# Side-chain swaps in a nanobody against a Terrilactibacillus CheW-like protein

The target is a CheW-like domain-containing protein from Terrilactibacillus.

Target sequence: MDTMQHANNDTLSDSTYIFFDVGEHRLGLWLQYVQEIIQPILCFSVPDTHDHLKGFIRLRDQVIPLIDLPKLIQVESNPHDPEDQKYIICKIDRQTIAFDIHQIHDFVELKMDHIEKSSSNPICPSSIASTEYRMDDQSIPLLNPDQILRLVKELNRQVRQRYVMGEKGVKPRT

Starting nanobody, numbered sequentially along the chain: QVQLVESGGGLVQAEGSLRLSCLVSGDVNTLLLMGWYRQAPGKQREFVARITYDGRTNYADSVRGRFTISKDNSKKTLYLQMGSLQPEDTAVYYCRLLQPGNYWGQGTQVTVSS

Here is the predicted structure of the unmutated complex.
């Protein structure tokens, strides 16, 4: 009996990541978070939100927060080709968020034992990419959308509280 | 939900050609990663080909050069053009949406006679 049937050609959905670029930096995102990838659409800004939130996009009957990844990883936005720019729509439990990225690079099946905690090559703060994928001579930060969502919610709460406490009153407490 | 329906299977003589189609319906807007699989009688289901939303393709060694995977995003349809068919290609062929959601079709029989 031969039990050497490998799923190596076809374990894509469980271990597949999207690699993409923001500026000169390559980042990874687990494919199972991703619901769709779209061309950029109108992003409307809302006053009194944190700078890491680029604004909101309306996609069909949903209003989705668009995260400013260049600001989040502290790089200047310099897209090489605007036609390569994409929004990645992610679903996390019952919530949806979008990331602004400059270019899709590849879909890659990762070896799970090469995923390590981010301690030696932090292109991104560990609060948004606590792991990285180690390749031969480089490491690629792996974004955690749940961590990013928590960060953005906390920062927006602090902005709202500052306005309430400062009597600017854009969003009343009641 | 999402449904996948294969069509285009049938009986064909060796060295012949066949084109399979897979229509994706339901609450899905982007077909991020799709593929074709097959299961011959008495064998385990095996990978045939896959395609990403932006058109990158991969093939099993046994079909490379003879099969071509393609898609039409506007019609939400996946295709498999099979050429130079041999009796060992006889199988039930399955369409799969790997992301989002990881769905399978019901399969379509392909039989290659000598």
């Amino acid at each position: 009996m031969d039990t050497m049937q490998h799923a190596n050609n076809d374990t894509l959905s469980d271990s597949t990541y999207i690699f993409f670029d923001v500026g000169e930096h390559r980042l990874g995102l687990w494919l199972q978070y991703v619901q769709e990838i779209i061309q950029p659409i109108l992003c409307f800004s809302v006053p009194d939100t944190h700078d890491h939130l680029k604004g909101f996009i309306r996609l069909r009957d949903q209003v989705i927060p668009l995260i400013d990844l260049p600001k989040l990883i502290q790089v200047e936005s310099n897209p090489h080709d605007p036609e390569d720019q994409k929004y990645i729509i992610c679903k996390i439990d019952r919530q949806t968020i979008a990331f602004d990225i400059h270019q899709i690079h590849d879909f890659v099946e990762l070896k799970m034992d090469h995923i390590e905690k981010s301690s030696s090559n932090p292109i991104c703060p560990s609060s948004i990419a606590s792991t990285e994928y180690r390749m031969d001579d480089q490491s690629i930060p792996l974004l955690n959308p749940d961590q990013i969502l928590r960060l953005v919610k906390e920062l927006n709460r602090q902005v709202r509280q500052r306005y309430v406490m400062g009597e600017k009153g854009v969003k009343p407490r009641t | 939900q999402v449904q996948l329906v294969e069509s285009g299977g049938g009986l064909v003589q060796a060295e012949g050609s066949l084109r399979l189609s897979c229509l994706v319906s339901g609450d899905v807007n982007t077909l991020l990663l799709m593929g074709w699989y097959r299961q011959a009688p008495g064998k385990q289901r095996e990978f045939v080909a896959r395609i990403t939303y932006d058109g990158r393709t991969n093939y099993a060694d046994s079909v490379r050069g003879r099969f071509t995977i393609s898609k039409d995003n506007s019609k939400k349809t996946l295709y498999l053009q099979m050429g130079s068919l041999q009796p060992e290609d006889t199988a039930v062929y399955y369409c799969r949406l790997l992301q989002p959601g990881n769905y399978w079709g019901q399969g379509t029989q392909v039989t290659v006679s000598s």

All structures and effects on binding described here are computed, not measured.

## Trial 1. Thr30Tyr + Arg50Asn

The nanobody's Thr30, in CDR1, rests against target Glu36, and its Arg50, in CDR2, against target Leu12. The modelled interface deteriorates sharply, and the variant cannot be placed reliably. A bulky ring may crowd the target strand at Glu36, or the shorter asparagine may fall short of Leu12.

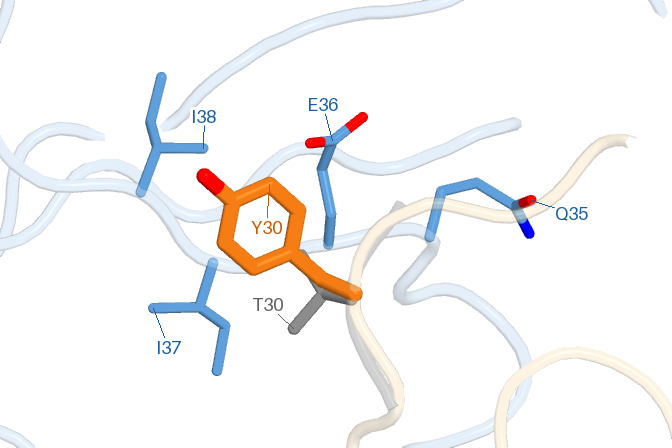
Thr30Tyr overlaid on the earlier pose near target Glu36 and Ile37, with the old side chain gray, the new one orange and target residues blue. Throughout, dashed lines are the polar contacts of just the one model drawn; a bond that most other predictions lack is treated as absent in the text.

## Trial 2. Asn29Asp + Thr30Phe

Both CDR1 residues, Asn29 and Thr30, contact target Glu36. This pair comes out far behind in the prediction, with no dependable binding geometry. Aspartate would bring a negative charge close to the glutamate, and phenylalanine again puts a ring at position 30; either could be responsible.

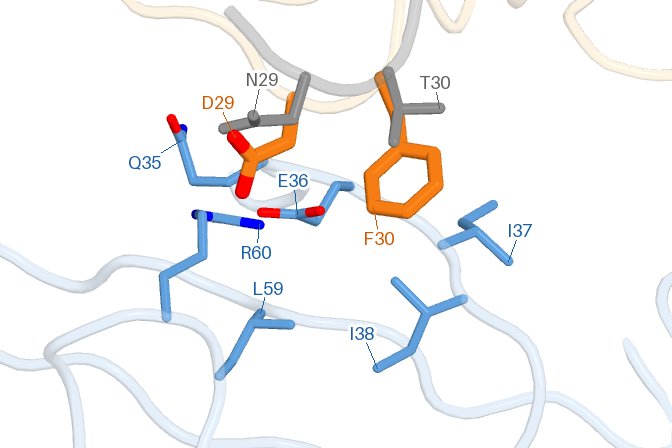
Asn29Asp + Thr30Phe overlaid on the earlier pose, with target Glu36, Ile37 and Arg60.

## Trial 3. Leu32Gln + Arg50Asn

Leu32 of CDR1 nestles among target Leu31, Val34, Gln35 and Ile37, while Arg50 meets target Leu12. The swaps are predicted to diminish binding greatly, leaving the pose uncertain. A polar amide probably suits this largely hydrophobic patch poorly, although Arg50Asn was also part of the loss in trial 1.

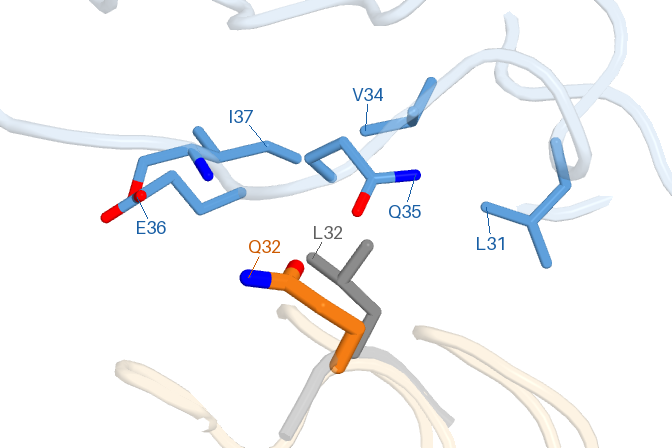
Leu32Gln overlaid on the earlier pose, with target Leu31, Val34 and Ile37.

## Trial 4. Arg56Gly + Asn102Ser

Arg56 of CDR2 only grazes target His105, Asp106 and Phe107, and Asn102 of CDR3 has no lasting partner. The variant is far inferior by the score and finds no convincing placement. Such faint contacts hardly explain the loss, though arginine may supply a useful attraction to Asp106.

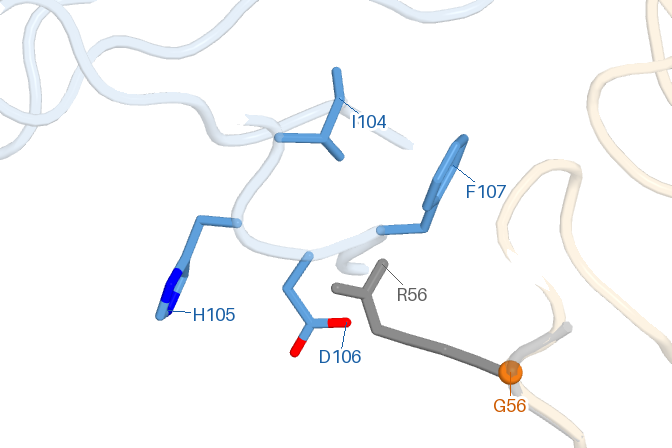
Arg56Gly overlaid on the earlier pose, with target His105, Asp106 and Phe107.

## Trial 5. Asn29His + Leu33Tyr

Within CDR1, Asn29 touches target Glu36 and Leu33 touches target Leu31. The modelled interface improves, and the variant replaces the starting sequence as the working design.

His29 keeps Glu36 and also reaches Arg60 in a target loop. The nanobody's Tyr33 keeps target Leu31 and adds Thr16 on a strand. Both rings plausibly cover more surface than their predecessors, but their separate effects are unknown.

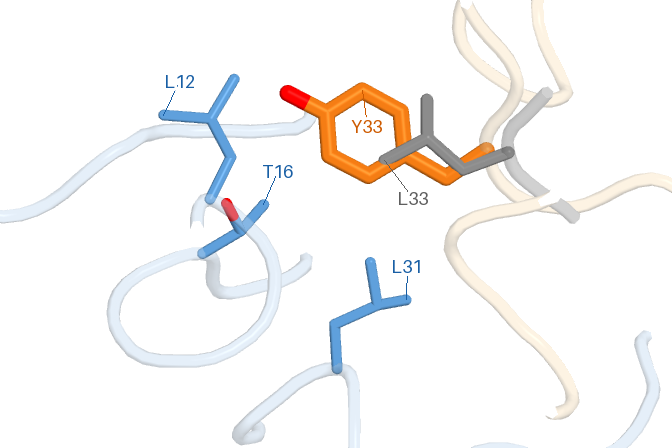
Leu33Tyr with target Leu12, Thr16 and Leu31.

## Trial 6. His29Leu + Asp54Trp

In the working design, His29 lies against target Glu36 and Arg60, and Asp54 of CDR2 against target Phe107. The pair is predicted to destabilize the complex severely, and no trustworthy pose emerges. Leucine offers no polar group to its charged neighbours, and tryptophan may be too large for the space beside Phe107.

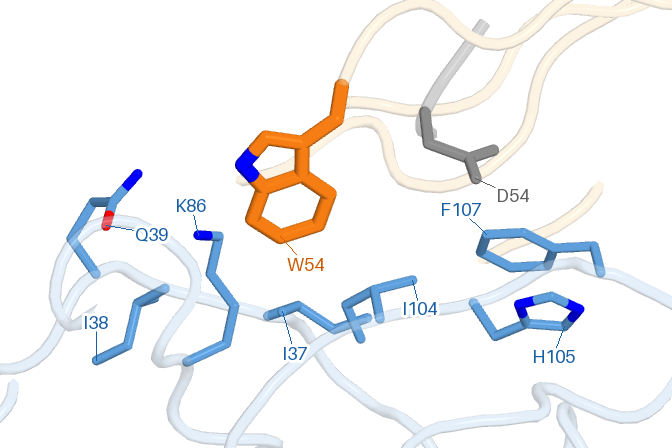
Asp54Trp with target Ile37, Ile104, His105 and Phe107.

## Trial 7. Arg56Tyr + Gln99Thr

Arg56 now forms a salt bridge with target Asp106 and a hydrogen bond to the backbone of His105. Gln99 of CDR3 contacts target Leu31 and Gln32 and bonds to the backbone of Val34. The variant falls far behind in the prediction, with its position unresolved. Tyrosine cannot form the salt bridge, and threonine may be too short to replace glutamine.

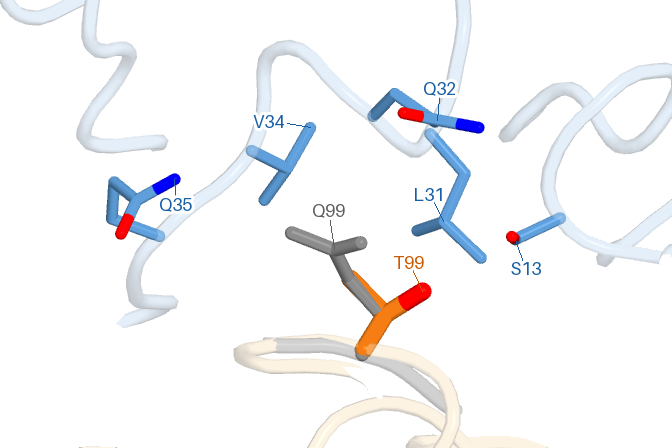
Gln99Thr overlaid on the earlier pose, with target Leu31, Gln32 and Val34.

## Trial 8. Arg50Lys

The working design's Arg50 makes a salt bridge with target Glu109. Lysine is inferior by the score, and the pose becomes unreliable. Since the positive charge remains, the reach or multiple hydrogen-bond donors of arginine probably matter here. Asparagine, tried in earlier pairs, also lacks that reach.

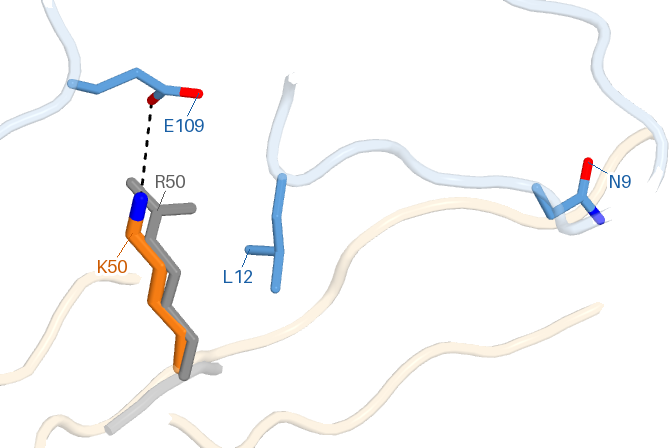
Arg50Lys with target Asn9, Leu12 and Glu109.

## Trial 9. Leu32Gly + Arg96Gly

Leu32 sits against target Val34, Gln35 and Ile37, and Arg96 of CDR3 against target Asp10. The modelled interface deteriorates greatly, with no well-defined arrangement of the chains. Removing both side chains probably leaves the hydrophobic patch uncovered and may loosen both loops.

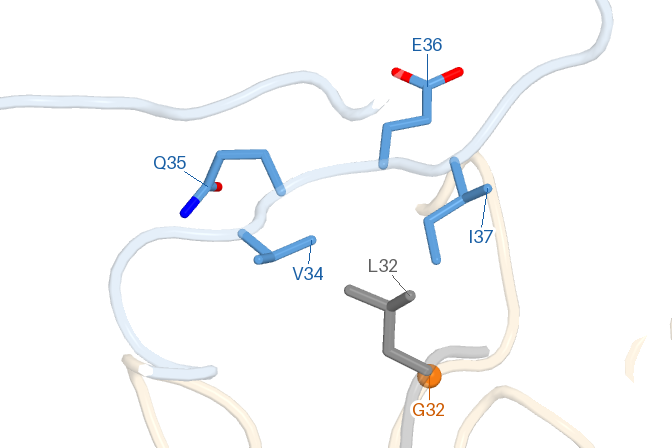
Leu32Gly overlaid on the earlier pose, with target Val34, Gln35 and Ile37.

## Trial 10. Leu32Pro + Arg56Gly

Leu32 covers target Val34, Gln35 and Ile37, while Arg56 engages target Asp106 and the His105 backbone. A large drop in binding is predicted, and the nanobody is not placed with confidence. Proline may distort CDR1, and glycine can make none of the arginine's side-chain bonds.

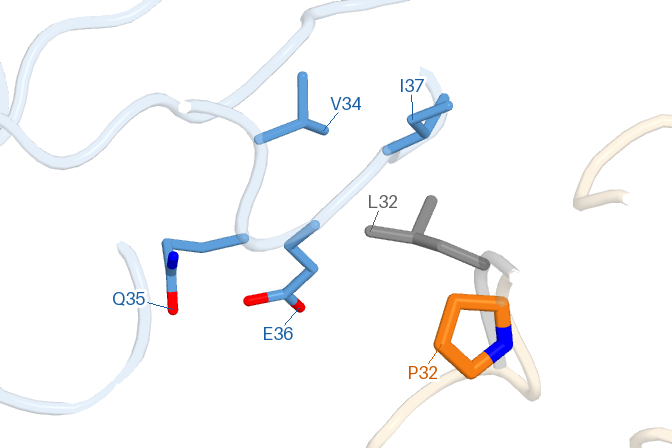
Leu32Pro overlaid on the earlier pose, with target Val34, Gln35 and Ile37.

## Trial 11. Leu32Pro + Tyr33His

Next to Leu32 and its patch around target Val34 and Ile37, the nanobody's Tyr33 spans target Thr16 and Leu31. This combination is markedly inferior by the score and yields no credible pose. Proline may again bend the loop, while the smaller, more polar histidine may cover Leu31 less well.

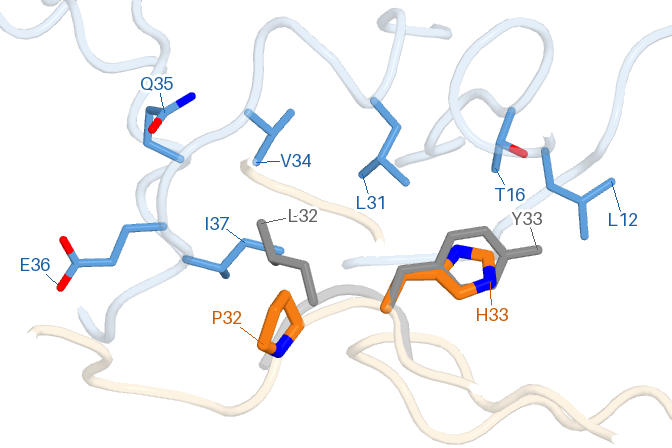
Leu32Pro + Tyr33His overlaid on the earlier pose, with target Thr16, Leu31, Val34 and Ile37.

## Trial 12. Leu32Phe + Arg96Tyr

Aromatic rings replace Leu32, which contacts target Val34, Gln35 and Ile37, and Arg96, which contacts target Asp10. The prediction puts this variant far behind, without a settled pose. Phenylalanine is hydrophobic but may have the wrong shape, and tyrosine removes a positive charge beside an aspartate.

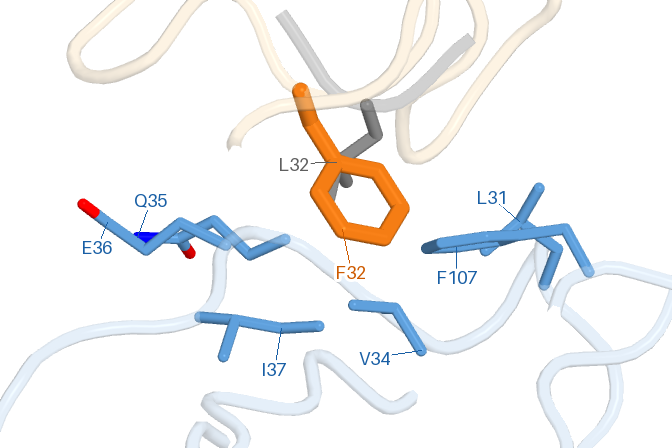
Leu32Phe with target Leu31, Val34, Ile37 and Phe107.

## Trial 13. Thr30Gln

Thr30 touches target Glu36 and hydrogen-bonds to the backbone of Ile37. Glutamine is predicted to boost binding substantially and joins the working design.

Gln30 keeps both interactions, but the nanobody shifts. Its Leu32 and Tyr33 gain contact with target Phe107, while His29 leaves Glu36, Asp54 leaves Phe107, and Arg56 no longer rests on Asp106. A longer, flexible polar side chain may preserve the backbone bond while letting CDR1 settle against Phe107, which the rigid rings tried here might not allow.

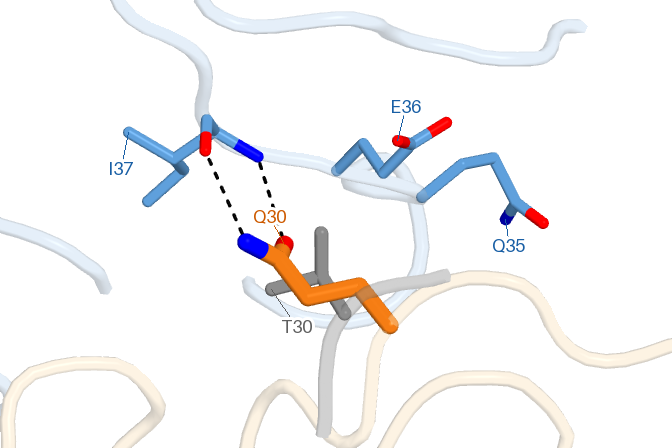
Thr30Gln with target Gln35, Glu36 and Ile37.

## Trial 14. Leu32Trp

Leu32 now lies among target Val34, Ile37 and Phe107. Tryptophan is predicted to destabilize the complex strongly, and the pose is left in doubt. This lone swap suggests that the indole is too bulky. Together with the paired trials of glutamine, glycine, proline and phenylalanine, it points to a site that suits leucine's size and shape as well as its hydrophobicity.

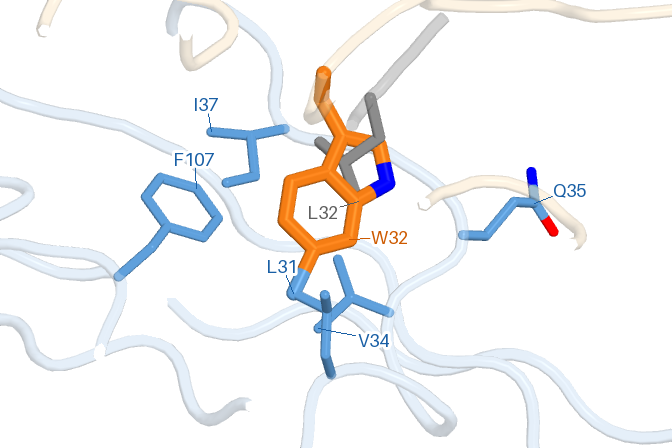
Leu32Trp with target Val34, Ile37 and Phe107.

## Trial 15. Asn102Gly + Tyr103Trp

At the end of CDR3, Asn102 only brushes target Ser13, and Tyr103 makes no persistent contact. The modelled interface deteriorates. The pose moves, with Gly102 skimming target Asp10 and Gln32 and Trp103 still lacking a regular partner. The contacts do not explain the loss; an altered loop conformation is one possibility.

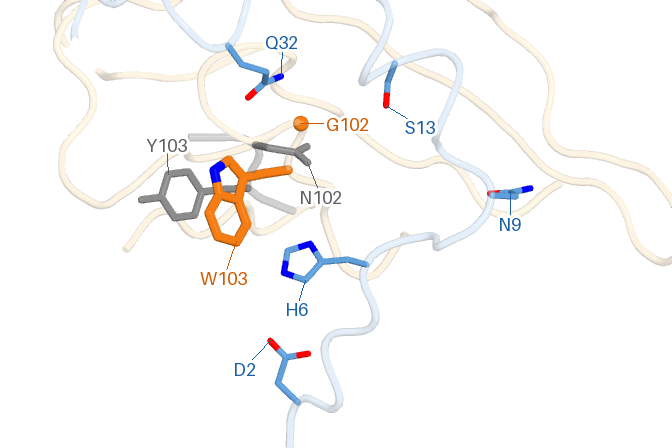
Asn102Gly + Tyr103Trp with target Asn9, Ser13 and Gln32.

## Trial 16. Tyr33Pro + Thr52Asp

The nanobody's Tyr33 contacts target Thr16, Leu31 and Phe107, and Thr52 of CDR2 also meets Phe107. By the score, the variant is far inferior, and its placement is unreliable. Proline gives up the broad aromatic surface, while aspartate would put a charge against a hydrophobic ring, near target Glu109. Either is likely to be costly.

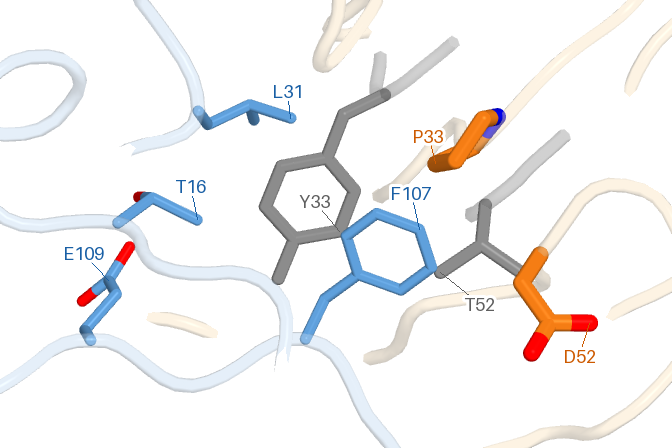
Tyr33Pro + Thr52Asp with target Thr16, Leu31, Phe107 and Glu109.

## Trial 17. Thr52Ile + Pro100Leu

Thr52 leans on target Phe107, and Pro100 of CDR3 makes only glancing contact with target Gln35. The pair comes out ahead in the prediction, and both swaps enter the working design.

Ile52 stays on Phe107, while Leu100 contacts target Val34, Gln35 and Lys91 and forms a backbone-to-backbone hydrogen bond with Val34. As the pose shifts, Arg96 gains a salt bridge with target Asp14, and Leu98 meets Asp14 and Thr16. Arg56 loses its bond to target His105, and Gln99 its contacts with target Leu31 and Gln32.

Isoleucine probably suits the aromatic ring better than threonine or aspartate, and leucine has the backbone NH that proline lacks. Neither swap is tested alone, so the gain belongs to the pair.

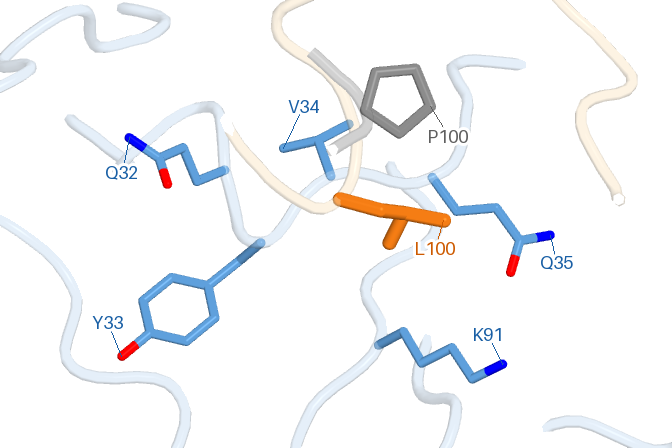
Pro100Leu with target Val34, Gln35 and Lys91.

## Trial 18. His29Phe + Gly101Pro

His29 contacts target Arg60, and Gly101 of CDR3 shares a backbone-to-backbone hydrogen bond with target Gln32. The swaps are predicted to diminish binding considerably and are not kept.

Phe29 touches Arg60 and Gln35, while Pro101 rests on Gln32 without the hydrogen bond. In the shifted pose, Arg56 pairs with target Asp106 and Gln99 meets target Leu31, but Arg96 and Leu98 lose Asp14, and Leu98 also loses Thr16. Proline's rigidity and missing NH may unseat CDR3, although Phe29 could contribute.

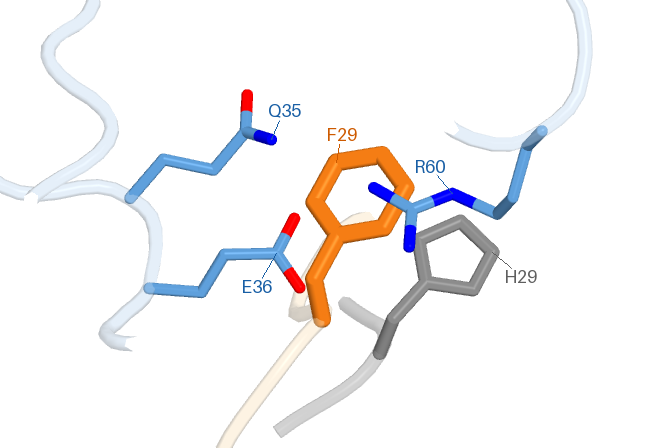
His29Phe with target Gln35, Glu36 and Arg60.

## The resulting design

The best design is that of trial 17, carrying Asn29His + Thr30Gln + Leu33Tyr + Thr52Ile + Pro100Leu. It is far superior to the start by the score, and its interface is predicted with confidence.

Final sequence: QVQLVESGGGLVQAEGSLRLSCLVSGDVHQLLYMGWYRQAPGKQREFVARIIYDGRTNYADSVRGRFTISKDNSKKTLYLQMGSLQPEDTAVYYCRLLQLGNYWGQGTQVTVSS

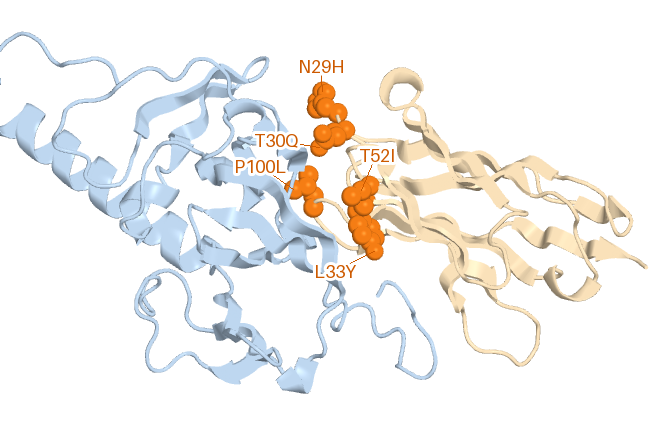
The whole final complex, with the target pale blue, the nanobody pale orange and side chains that differ from the start as orange spheres.

## What the predictions favor

The predictions favor close hydrophobic cover of target Leu31, Val34, Ile37 and Phe107. The nanobody supplies it with leucine at 32, tyrosine at 33 and isoleucine at 52, supported by Tyr53 and Leu98.

Around this patch, they favor hydrogen bonds to the target backbone. Glutamine at nanobody position 30, the only gain traced to a single swap, bonds to target Ile37. In CDR3, Gln99, Leu100 and Gly101 bond to target Gln35, Val34 and Gln32, respectively. At the rim, the favored design sets His29 beside target Arg60 and Arg96 against target Asp14, and it retains arginine at 50 and 56.

The clearest swaps to avoid are Leu32Trp and Arg50Lys, each unfavorable alone. Paired trials also argue, less directly, against other replacements of Leu32, aromatic rings at 30, acidic residues at 29 or 52, and proline at 33, 100 or 101.